The target is a DUF2922 domain-containing protein from Bacillaceae.

Target sequence: METNLELVFLATDGKTVRITVNDPKDDLNEEIIRNVMNQILTANVFETSSGASLASIKEARKISKNTEVFSL

Starting nanobody (VHH), numbered sequentially along the chain: EVQLVESGGGLVQPGRSLTLSCAASGFIIEFVKVGWYRQAPGKQRELVAAIYSETTTYADSVKGRFTISRDNAKNSIYLQMNSLRPEDTALYYCAIILLVGVDDGPPFYALYWGQGTQVTVSS

Predicted structure:
Amino acid sequence: METNLELVFLATDGKTVRITVNDPKDDLNEEIIRNVMNQILTANVFETSSGASLASIKEARKISKNTEVFSL
Amino acid sequence: EVQLVESGGGLVQPGRSLTLSCAASGFIIEFVKVGWYRQAPGKQRELVAAIYSETTTYADSVKGRFTISRDNAKNSIYLQMNSLRPEDTALYYCAIILLVGVDDGPPFYALYWGQGTQVTVSS
């Protein structure tokens, strides 16, 4: 099972921006996730070629994938 | 405000060791990928080592000689550099490394840097 945490923001150009955290720590809760997202939003830690930066927090997603292999 | 402050650089002889430190403030680095980049004169900046959770990665040129580590209580990362060579001479930067996906483009890495610490390896 692969588990990823997606931190989803709205950018200044109206598009969504997703920051992916692979194999998130088990002790993450909503408060910690919100604090991290606020830090990223405030720090303005990236620049895009279009000049977009993060404008607001949209959501956080935990995505799990299972792979079932049928040997034939 | 996010600040990354590198320290521990200096002039050393080939074969010797140095430990670089990076203290972060205004950003909790425990939950993101962080690492060390270096830029030699006239060259492009290159990834040296990165750490996320308990997973580490290294550039081939430093594998086996350099070790990255993290101290979450001090919000800091370290680079232990052993068996230093003249070609390790560079300005070393601490960086926060974010994998960014956008709706209509390929994913990319967004980086936030410190000011760097100079490492010079010379006889």
């Amino acid at each position: 099972m692969e588990t990823n945490l997606e931190l989803v923001f709205l950018a200044t150009d109206g598009k969504t921006v997703r920051i992916t955290v692979n194999d998130p720590k088990d002790d993450l809760n909503e408060e910690i996730i919100r604090n991290v997202m606020n830090q990223i939003l405030t720090a303005n830690v990236f620049e895009t070629s279009s000049g977009a930066s993060l404008a607001s927090i949209k959501e956080a997603r935990k995505i799990s994938k299972n792979t079932e292999v049928f040997s034939l | 405000e996010v600040q990354l402050v590198e320290s521990g650089g200096g002039l050393v002889q080939p074969g010797r060791s140095l430990t670089l430190s990076c203290a972060a403030s205004g950003f909790i680095i425990e939950f993101v990928k962080v690492g060390w980049y270096r830029q030699a004169p006239g060259k492009q900046r290159e990834l040296v080592a990165a750490i996320y959770s308990e997973t580490t990665t290294y550039a081939d040129s430093v594998k086996g000689r350099f070790t990255i580590s993290r101290d979450n209580a001090k919000n800091s990362i370290y680079l232990q550099m052993n068996s230093l060579r003249p070609e390790d001479t560079a300005l070393y930067y601490c960086a926060i490394i974010l994998l960014v996906g956008v709706d209509d483009g390929p994913p990319f890495y967004a980086l936030y840097w410190g000011q760097g610490t100079q490492v010079t390896v010379s006889s």

Every structure and every effect on binding described here is a computational prediction, not a measurement.

## Mutant 1: Ile28Leu/Phe108Met

The thing to know about Ile28Leu/Phe108Met is that it leaves the predicted interaction with the target about where it was. These edits, in the binder's CDR1 and CDR3, each exchange one hydrophobic side chain for another. Neither the starting nanobody nor the mutant is placed reliably on the target, so there are no contacts to compare. The starting sequence remains the template, the design on which the next mutant is built.

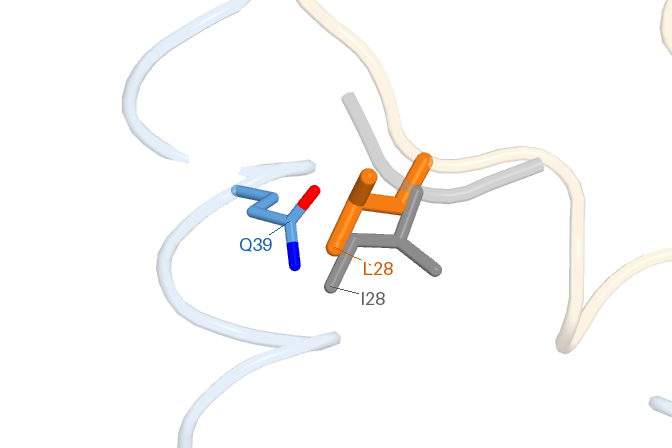
Ile28Leu is shown with target Gln39, with the old side chain in gray, the new one in orange and the target residue in blue. Each close-up shows one of several predicted models, with close polar atoms joined by dashes; the text counts only contacts that most of the models share.

## Mutant 2: Val102Ala

Introduce Val102Ala in CDR3 and what you get is no real shift in predicted binding. The template has no dependable pose, while the mutant's Ala102 hydrogen bonds through its backbone to target Arg18. That contact needs no particular side chain and brings no clear advantage here, so the edit is dropped.

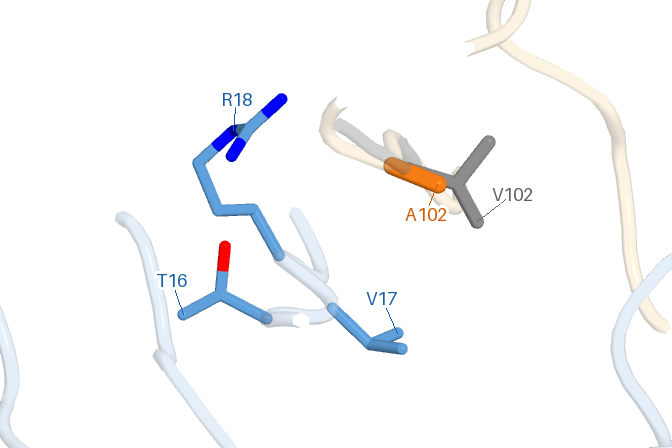
Val102Ala is shown with target Thr16, Val17 and Arg18.

## Mutant 3: Phe108Leu

With Phe108Leu, the binder is expected to bind less tightly. This CDR3 edit replaces an aromatic ring with a smaller, branched side chain. Both poses are uncertain, so contacts cannot explain the decline. The template keeps Phe108.

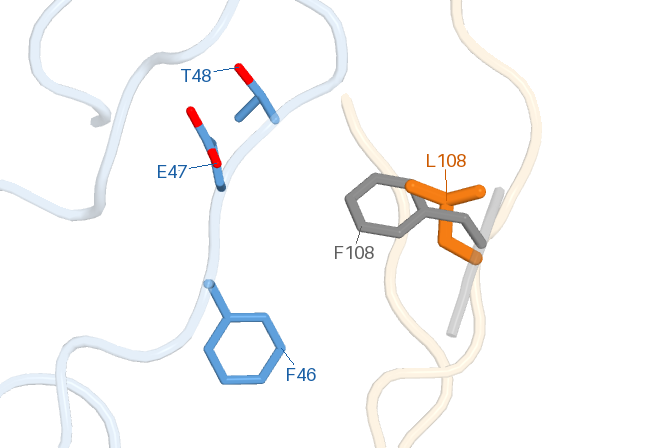
Phe108Leu is shown with target Phe46, Glu47 and Thr48.

## Mutant 4: Glu30Asp

Glu30Asp leaves the modelled interaction essentially alone. The CDR1 side chain keeps its negative charge and becomes one carbon shorter. Neither version settles into a trustworthy pose, and the template is unchanged.

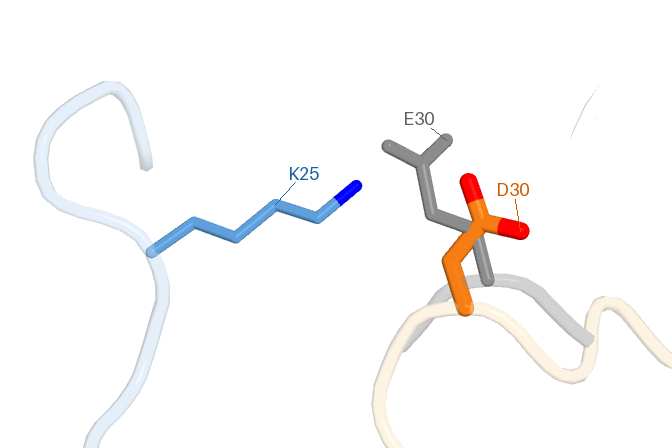
Glu30Asp is shown with target Lys25.

## Mutant 5: Leu98Ile

Introduce Leu98Ile and the result is a decline in predicted binding. Isoleucine matches leucine in size but branches closer to the backbone, which changes the shape of this CDR3 residue. Without a reliable pose for either design, the cause remains open. Leu98 stays.

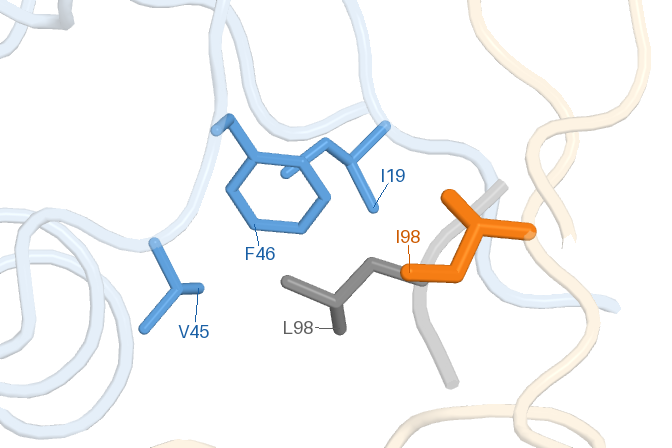
Leu98Ile is shown with target Ile19, Val45 and Phe46.

## Mutant 6: Phe31Tyr

With Phe31Tyr, the binder is expected to bind more tightly. The Phe31 template has no well-defined placement, but adding one hydroxyl to this CDR1 ring produces one. Tyr31 lies against target loop residues Lys25, Asp27 and Leu28 and helix residues Ile32 and Val36, and it hydrogen bonds to Asp27.

Tyrosine probably suits this site because it is partly hydrophobic and partly polar: the ring covers the nonpolar side chains while the hydroxyl can find a polar partner. This mutant becomes the template.

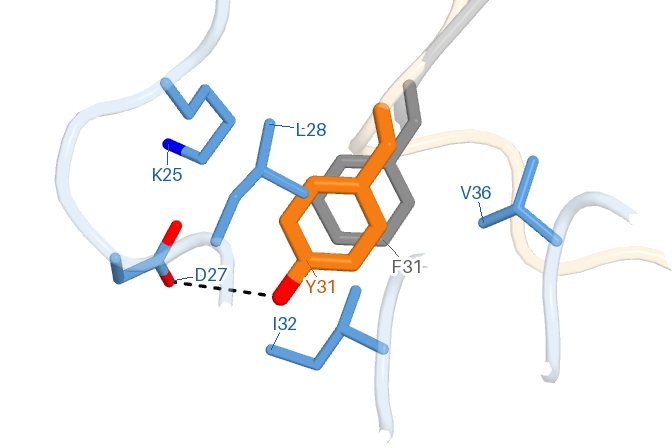
Phe31Tyr is shown with target Lys25, Asp27, Leu28, Ile32 and Val36.

## Mutant 7: Tyr52Arg

The thing to know about Tyr52Arg is that it weakens the predicted interaction. In CDR2, Tyr52 rests on target Val21 and Asp23 and hydrogen bonds to the backbone of Asp23 and Lys25. Arginine trades all of this for packing and a backbone hydrogen bond at target Asn22.

Elsewhere, binder Ile28 gains packing with target Gln39 and binder Asp103 bonds to the backbone of target Thr16, evidently without compensating. Losing the Val21 contact, or bringing a positive charge near target Lys25, may be the cost. The edit is not kept.

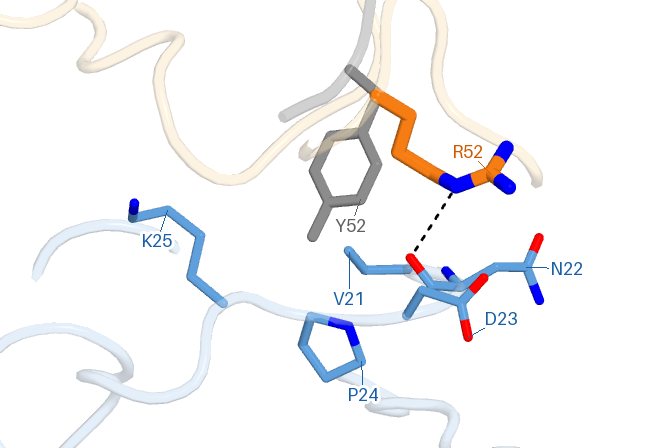
Tyr52Arg is shown with the target stretch from Val21 to Lys25.

## Mutant 8: Phe27Glu

Introduce Phe27Glu and predicted binding hardly moves. The binder's CDR1 phenylalanine sits against Gln39 and Ile40 of the target helix, whereas glutamate makes a hydrogen bond from its backbone to Gln39.

The surroundings rearrange too. Binder Val2 moves from target Ala43 to Gln39, binder Ile28 swaps its backbone bond to Gln39 for packing, and Tyr31 loses its bond to target Asp27. The gains and losses appear to balance, and the template retains Phe27.

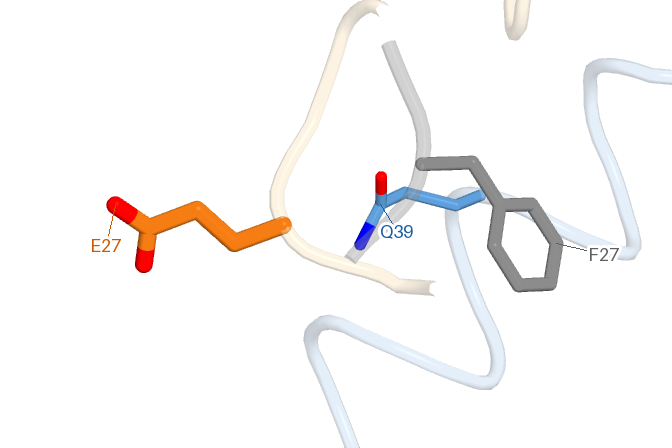
Phe27Glu is shown with target Gln39, with the old binder overlaid on the new pose.

## Mutant 9: Tyr31Met

With Tyr31Met, the binder is expected to hold the target less tightly. Methionine still reaches target Leu28 and Val36, but gives up Lys25, Asp27 and Ile32, along with the hydrogen bond.

Binder Asp103 and Tyr112 pick up contacts with target Thr16 and Ala43, respectively, and binder Glu30 no longer sits close to the like-charged target Asp27. Since the mutant still falls short, the broad coverage of the tyrosine seems to matter more. Tyr31 stays.

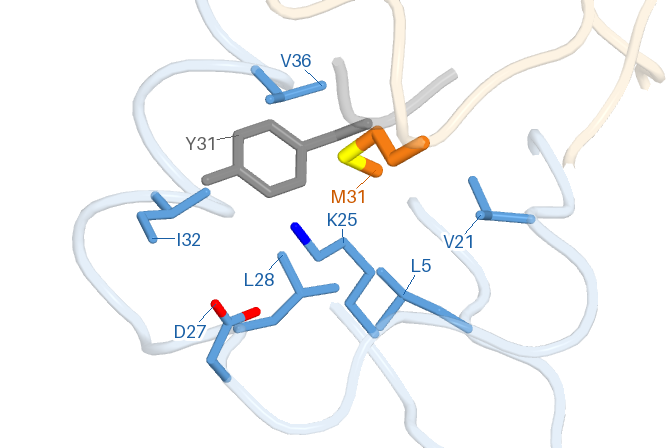
Tyr31Met is shown with target residues including Lys25, Asp27, Leu28, Ile32 and Val36.

## Mutant 10: Tyr52Glu

Tyr52Glu strengthens the computed interaction with the target. Tyrosine's bonds to the backbone of target Asp23 and Lys25 disappear, but glutamate keeps the Val21 contact, lies against Asn22 and bonds to its backbone. The binder's neighboring Ser53 now bonds to the backbone of target Asp23.

Arginine also reaches Asn22, so that contact alone is unlikely to explain the gain. More plausibly, glutamate preserves the Val21 packing, lets Ser53 approach and carries a charge compatible with target Lys25. The template now contains Phe31Tyr/Tyr52Glu.

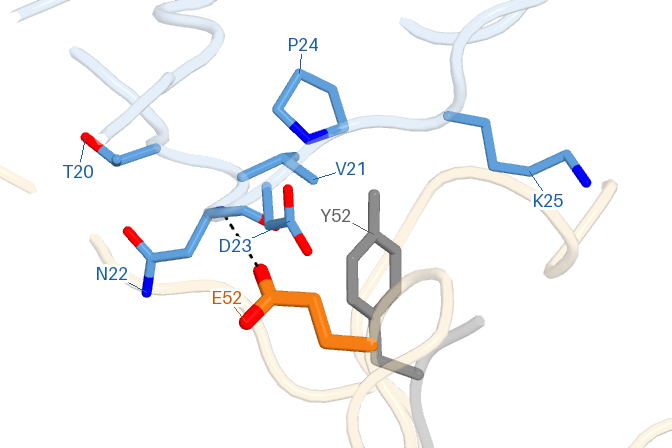
Tyr52Glu is shown with the target stretch from Thr20 to Lys25.

## Mutant 11: Leu99Trp/Val102Tyr

Introduce Leu99Trp/Val102Tyr in CDR3 and what you get is a decline in predicted binding. Binder position 99 pairs backbone to backbone with target Thr20 with either side chain. Val102 only grazes target Arg18, while Tyr102 spreads over target Lys15, Val17 and Thr48 and hydrogen bonds to Asp13 and Ser50. Binder Asp104 also gains packing against Lys15.

These added contacts do not explain the decline, and neither edit can be blamed alone. Both are discarded.

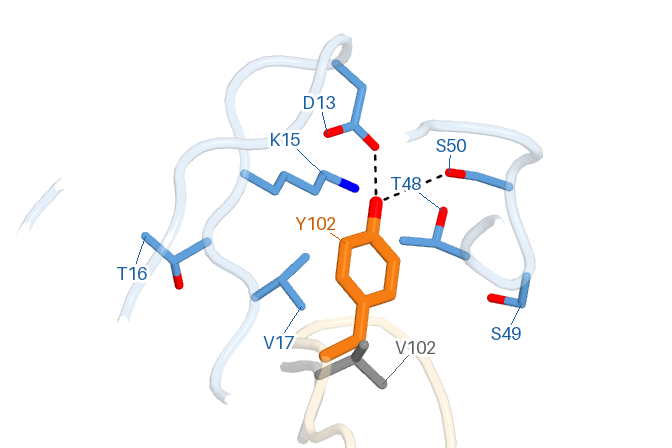
Val102Tyr is shown with target residues including Asp13, Lys15, Val17, Thr48 and Ser50.

## Mutant 12: Asp103Glu

With Asp103Glu, the binder is expected to bind about as tightly as before. The CDR3 aspartate forms a salt bridge with target Arg18. The longer glutamate instead lies along target Lys15 and Thr16, hydrogen bonding to the threonine's backbone and side chain. This looks like an even trade, and the template keeps Asp103.

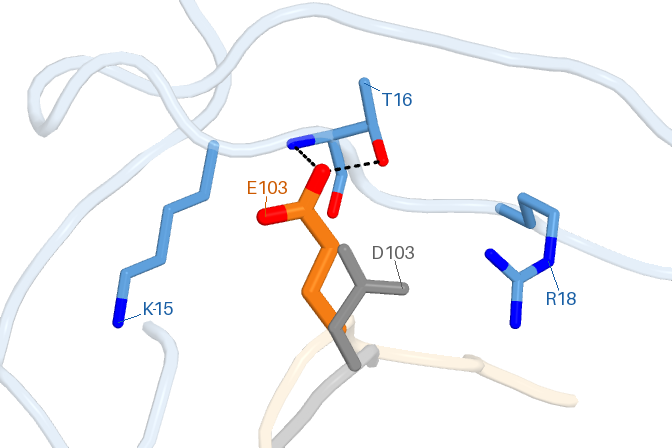
Asp103Glu is shown with target Lys15, Thr16 and Arg18.

## Mutant 13: Asp104Ile

The thing to know about Asp104Ile is that it greatly weakens the predicted interaction. Asp104 in CDR3 forms a salt bridge with target Lys15, whereas isoleucine finds no lasting partner. Losing the charge pair probably contributes, and a branched hydrophobic residue may also suit this part of the loop poorly. Asp104 stays.

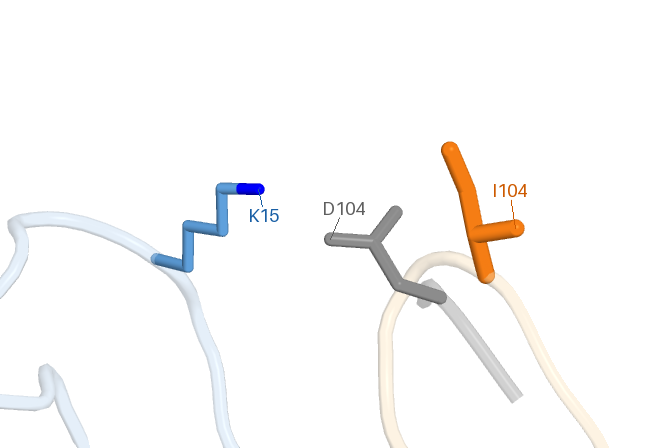
Asp104Ile is shown with target Lys15.

## Mutant 14: Glu54Asp

Introduce Glu54Asp and there is no appreciable shift in computed binding. Neither acid at this CDR2 position makes a consistent contact with the target, so shortening the side chain presumably has little to disturb. The template is unchanged.

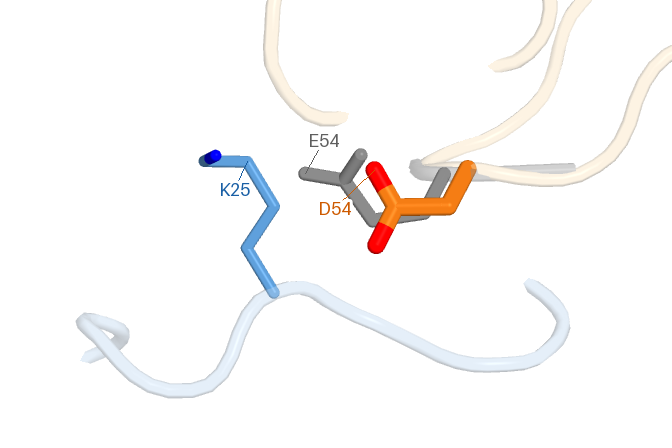
Glu54Asp is shown with target Lys25.

## Mutant 15: Glu30Asp/Gly101Asp

With Glu30Asp/Gly101Asp, the binder is expected to bind less tightly. In CDR1, Asp30 keeps the salt bridge to target Lys25 and avoids the like charge of target Asp27, but loses its packing against the lysine. In CDR3, Asp101 retains glycine's backbone pairing with target Arg18 and adds packing and a salt bridge there. Binder Asp103 also gains contacts with target Thr16.

The contacts offer no clear reason for the loss. Glu30Asp alone is neutral on the starting sequence, which casts some suspicion on Gly101Asp, but the template has changed since then. Neither edit is kept.

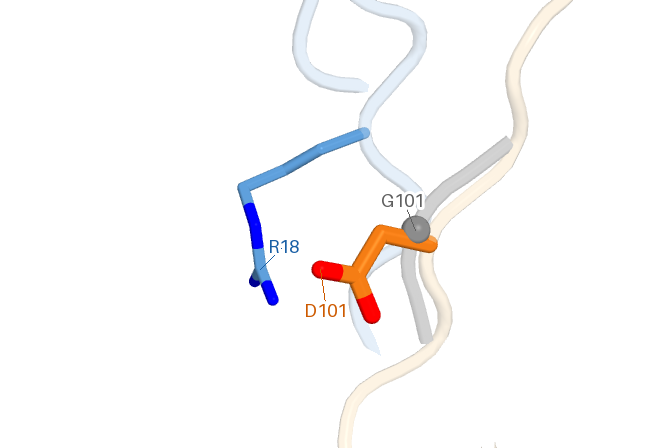
Gly101Asp is shown with target Arg18.

## Mutant 16: Gly101Gln

Gly101Gln strengthens the modelled interaction. The backbone pairing with target Arg18 persists, and glutamine adds a hydrogen bond to the same residue. Further along CDR3, Val102 settles against target Lys15 and Thr48, and Asp103 against Lys15.

The salt bridges from binder Asp103 to Arg18 and from binder Asp104 to Lys15 both disappear, so neither seems indispensable. A neutral amide may be a good way to engage the arginine without adding charge to an already acidic loop. Gly101Gln joins the template.

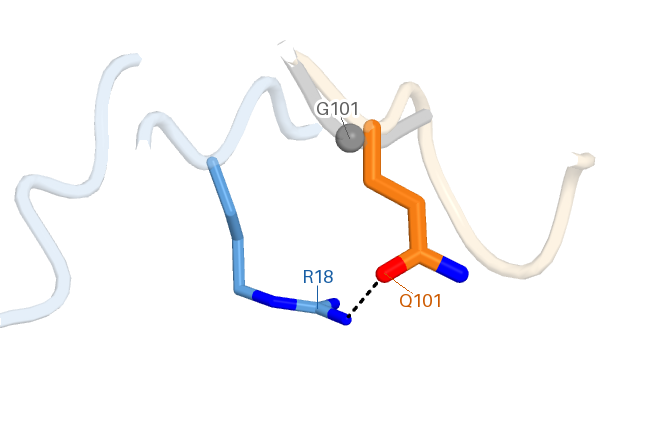
Gly101Gln is shown with target Arg18.

## Mutant 17: Ile28Thr/Leu111His

Introduce Ile28Thr/Leu111His and what you get is an improvement in predicted binding. In CDR1, position 28 keeps its backbone bond to target Gln39, and threonine replaces isoleucine's packing with a further hydrogen bond, a natural match for an amide. In CDR3, leucine and histidine at position 111 both merely brush target Val45. The visible change is at Thr28, but the edits are not tested separately, so the gain belongs to the pair. Both are kept.

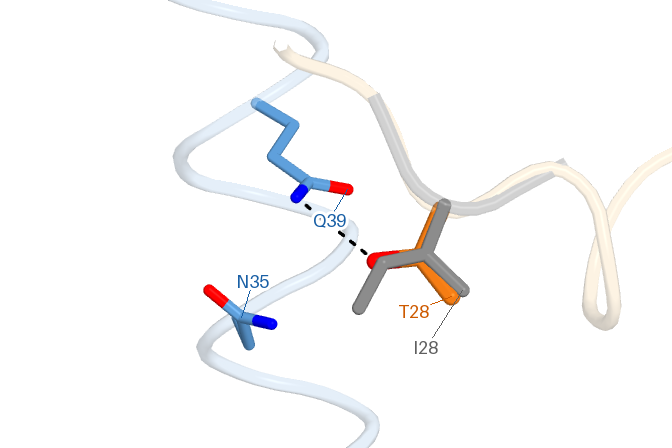
Ile28Thr is shown with target Asn35 and Gln39.

## What the predictions favor

The best design of the series is mutant 17, which carries Ile28Thr/Phe31Tyr/Tyr52Glu/Gly101Gln/Leu111His. It is predicted to bind far better than the starting nanobody, and its interface is modelled with confidence.

Final sequence: EVQLVESGGGLVQPGRSLTLSCAASGFTIEYVKVGWYRQAPGKQRELVAAIESETTTYADSVKGRFTISRDNAKNSIYLQMNSLRPEDTALYYCAIILLVQVDDGPPFYAHYWGQGTQVTVSS

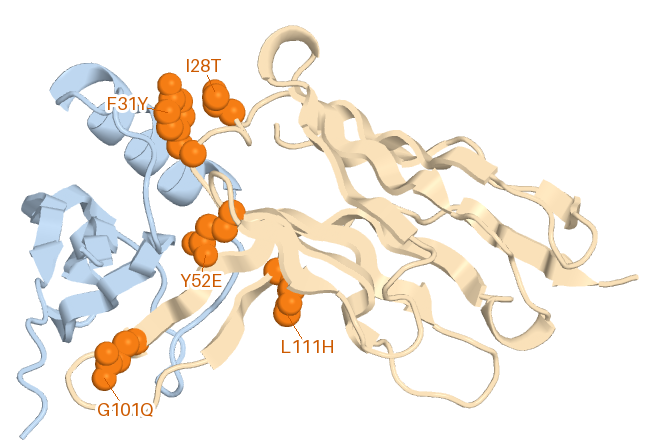
The whole final complex is shown with the target in pale blue, the binder in pale orange and the side chains that differ from the start as orange spheres.

The predictions favor a CDR3 that runs along the target's strand, with binder Leu99, Gln101 and Asp103 pairing backbone to backbone with target Thr20, Arg18 and Thr16. Alongside, binder Leu98, Val100, Ala110 and Tyr112 cover the target's hydrophobic Ile19, Val45 and Phe46. Among the variants tried, a neutral amide does best at position 101, and aspartate is strongly preferred to isoleucine at 104.

In CDR1, they favor tyrosine at 31, whose ring and hydroxyl serve the mixed site between the target's loop and helix. A small hydrogen-bonding residue at 28 suits target Gln39, at least together with His111. In CDR2, glutamate at 52 works with Ser53 to hold the target backbone at Asn22 and Asp23. Binder position 27 tolerates glutamate, and 54 and 103 accept either acid.

The predictions argue most strongly against isoleucine at binder position 104, and also against methionine at 31, arginine at 52 and, in the starting sequence, Leu98Ile and Phe108Leu. The bulky pair Leu99Trp/Val102Tyr and the acidic pair Glu30Asp/Gly101Asp are also best avoided: both add contacts, yet both lower predicted binding.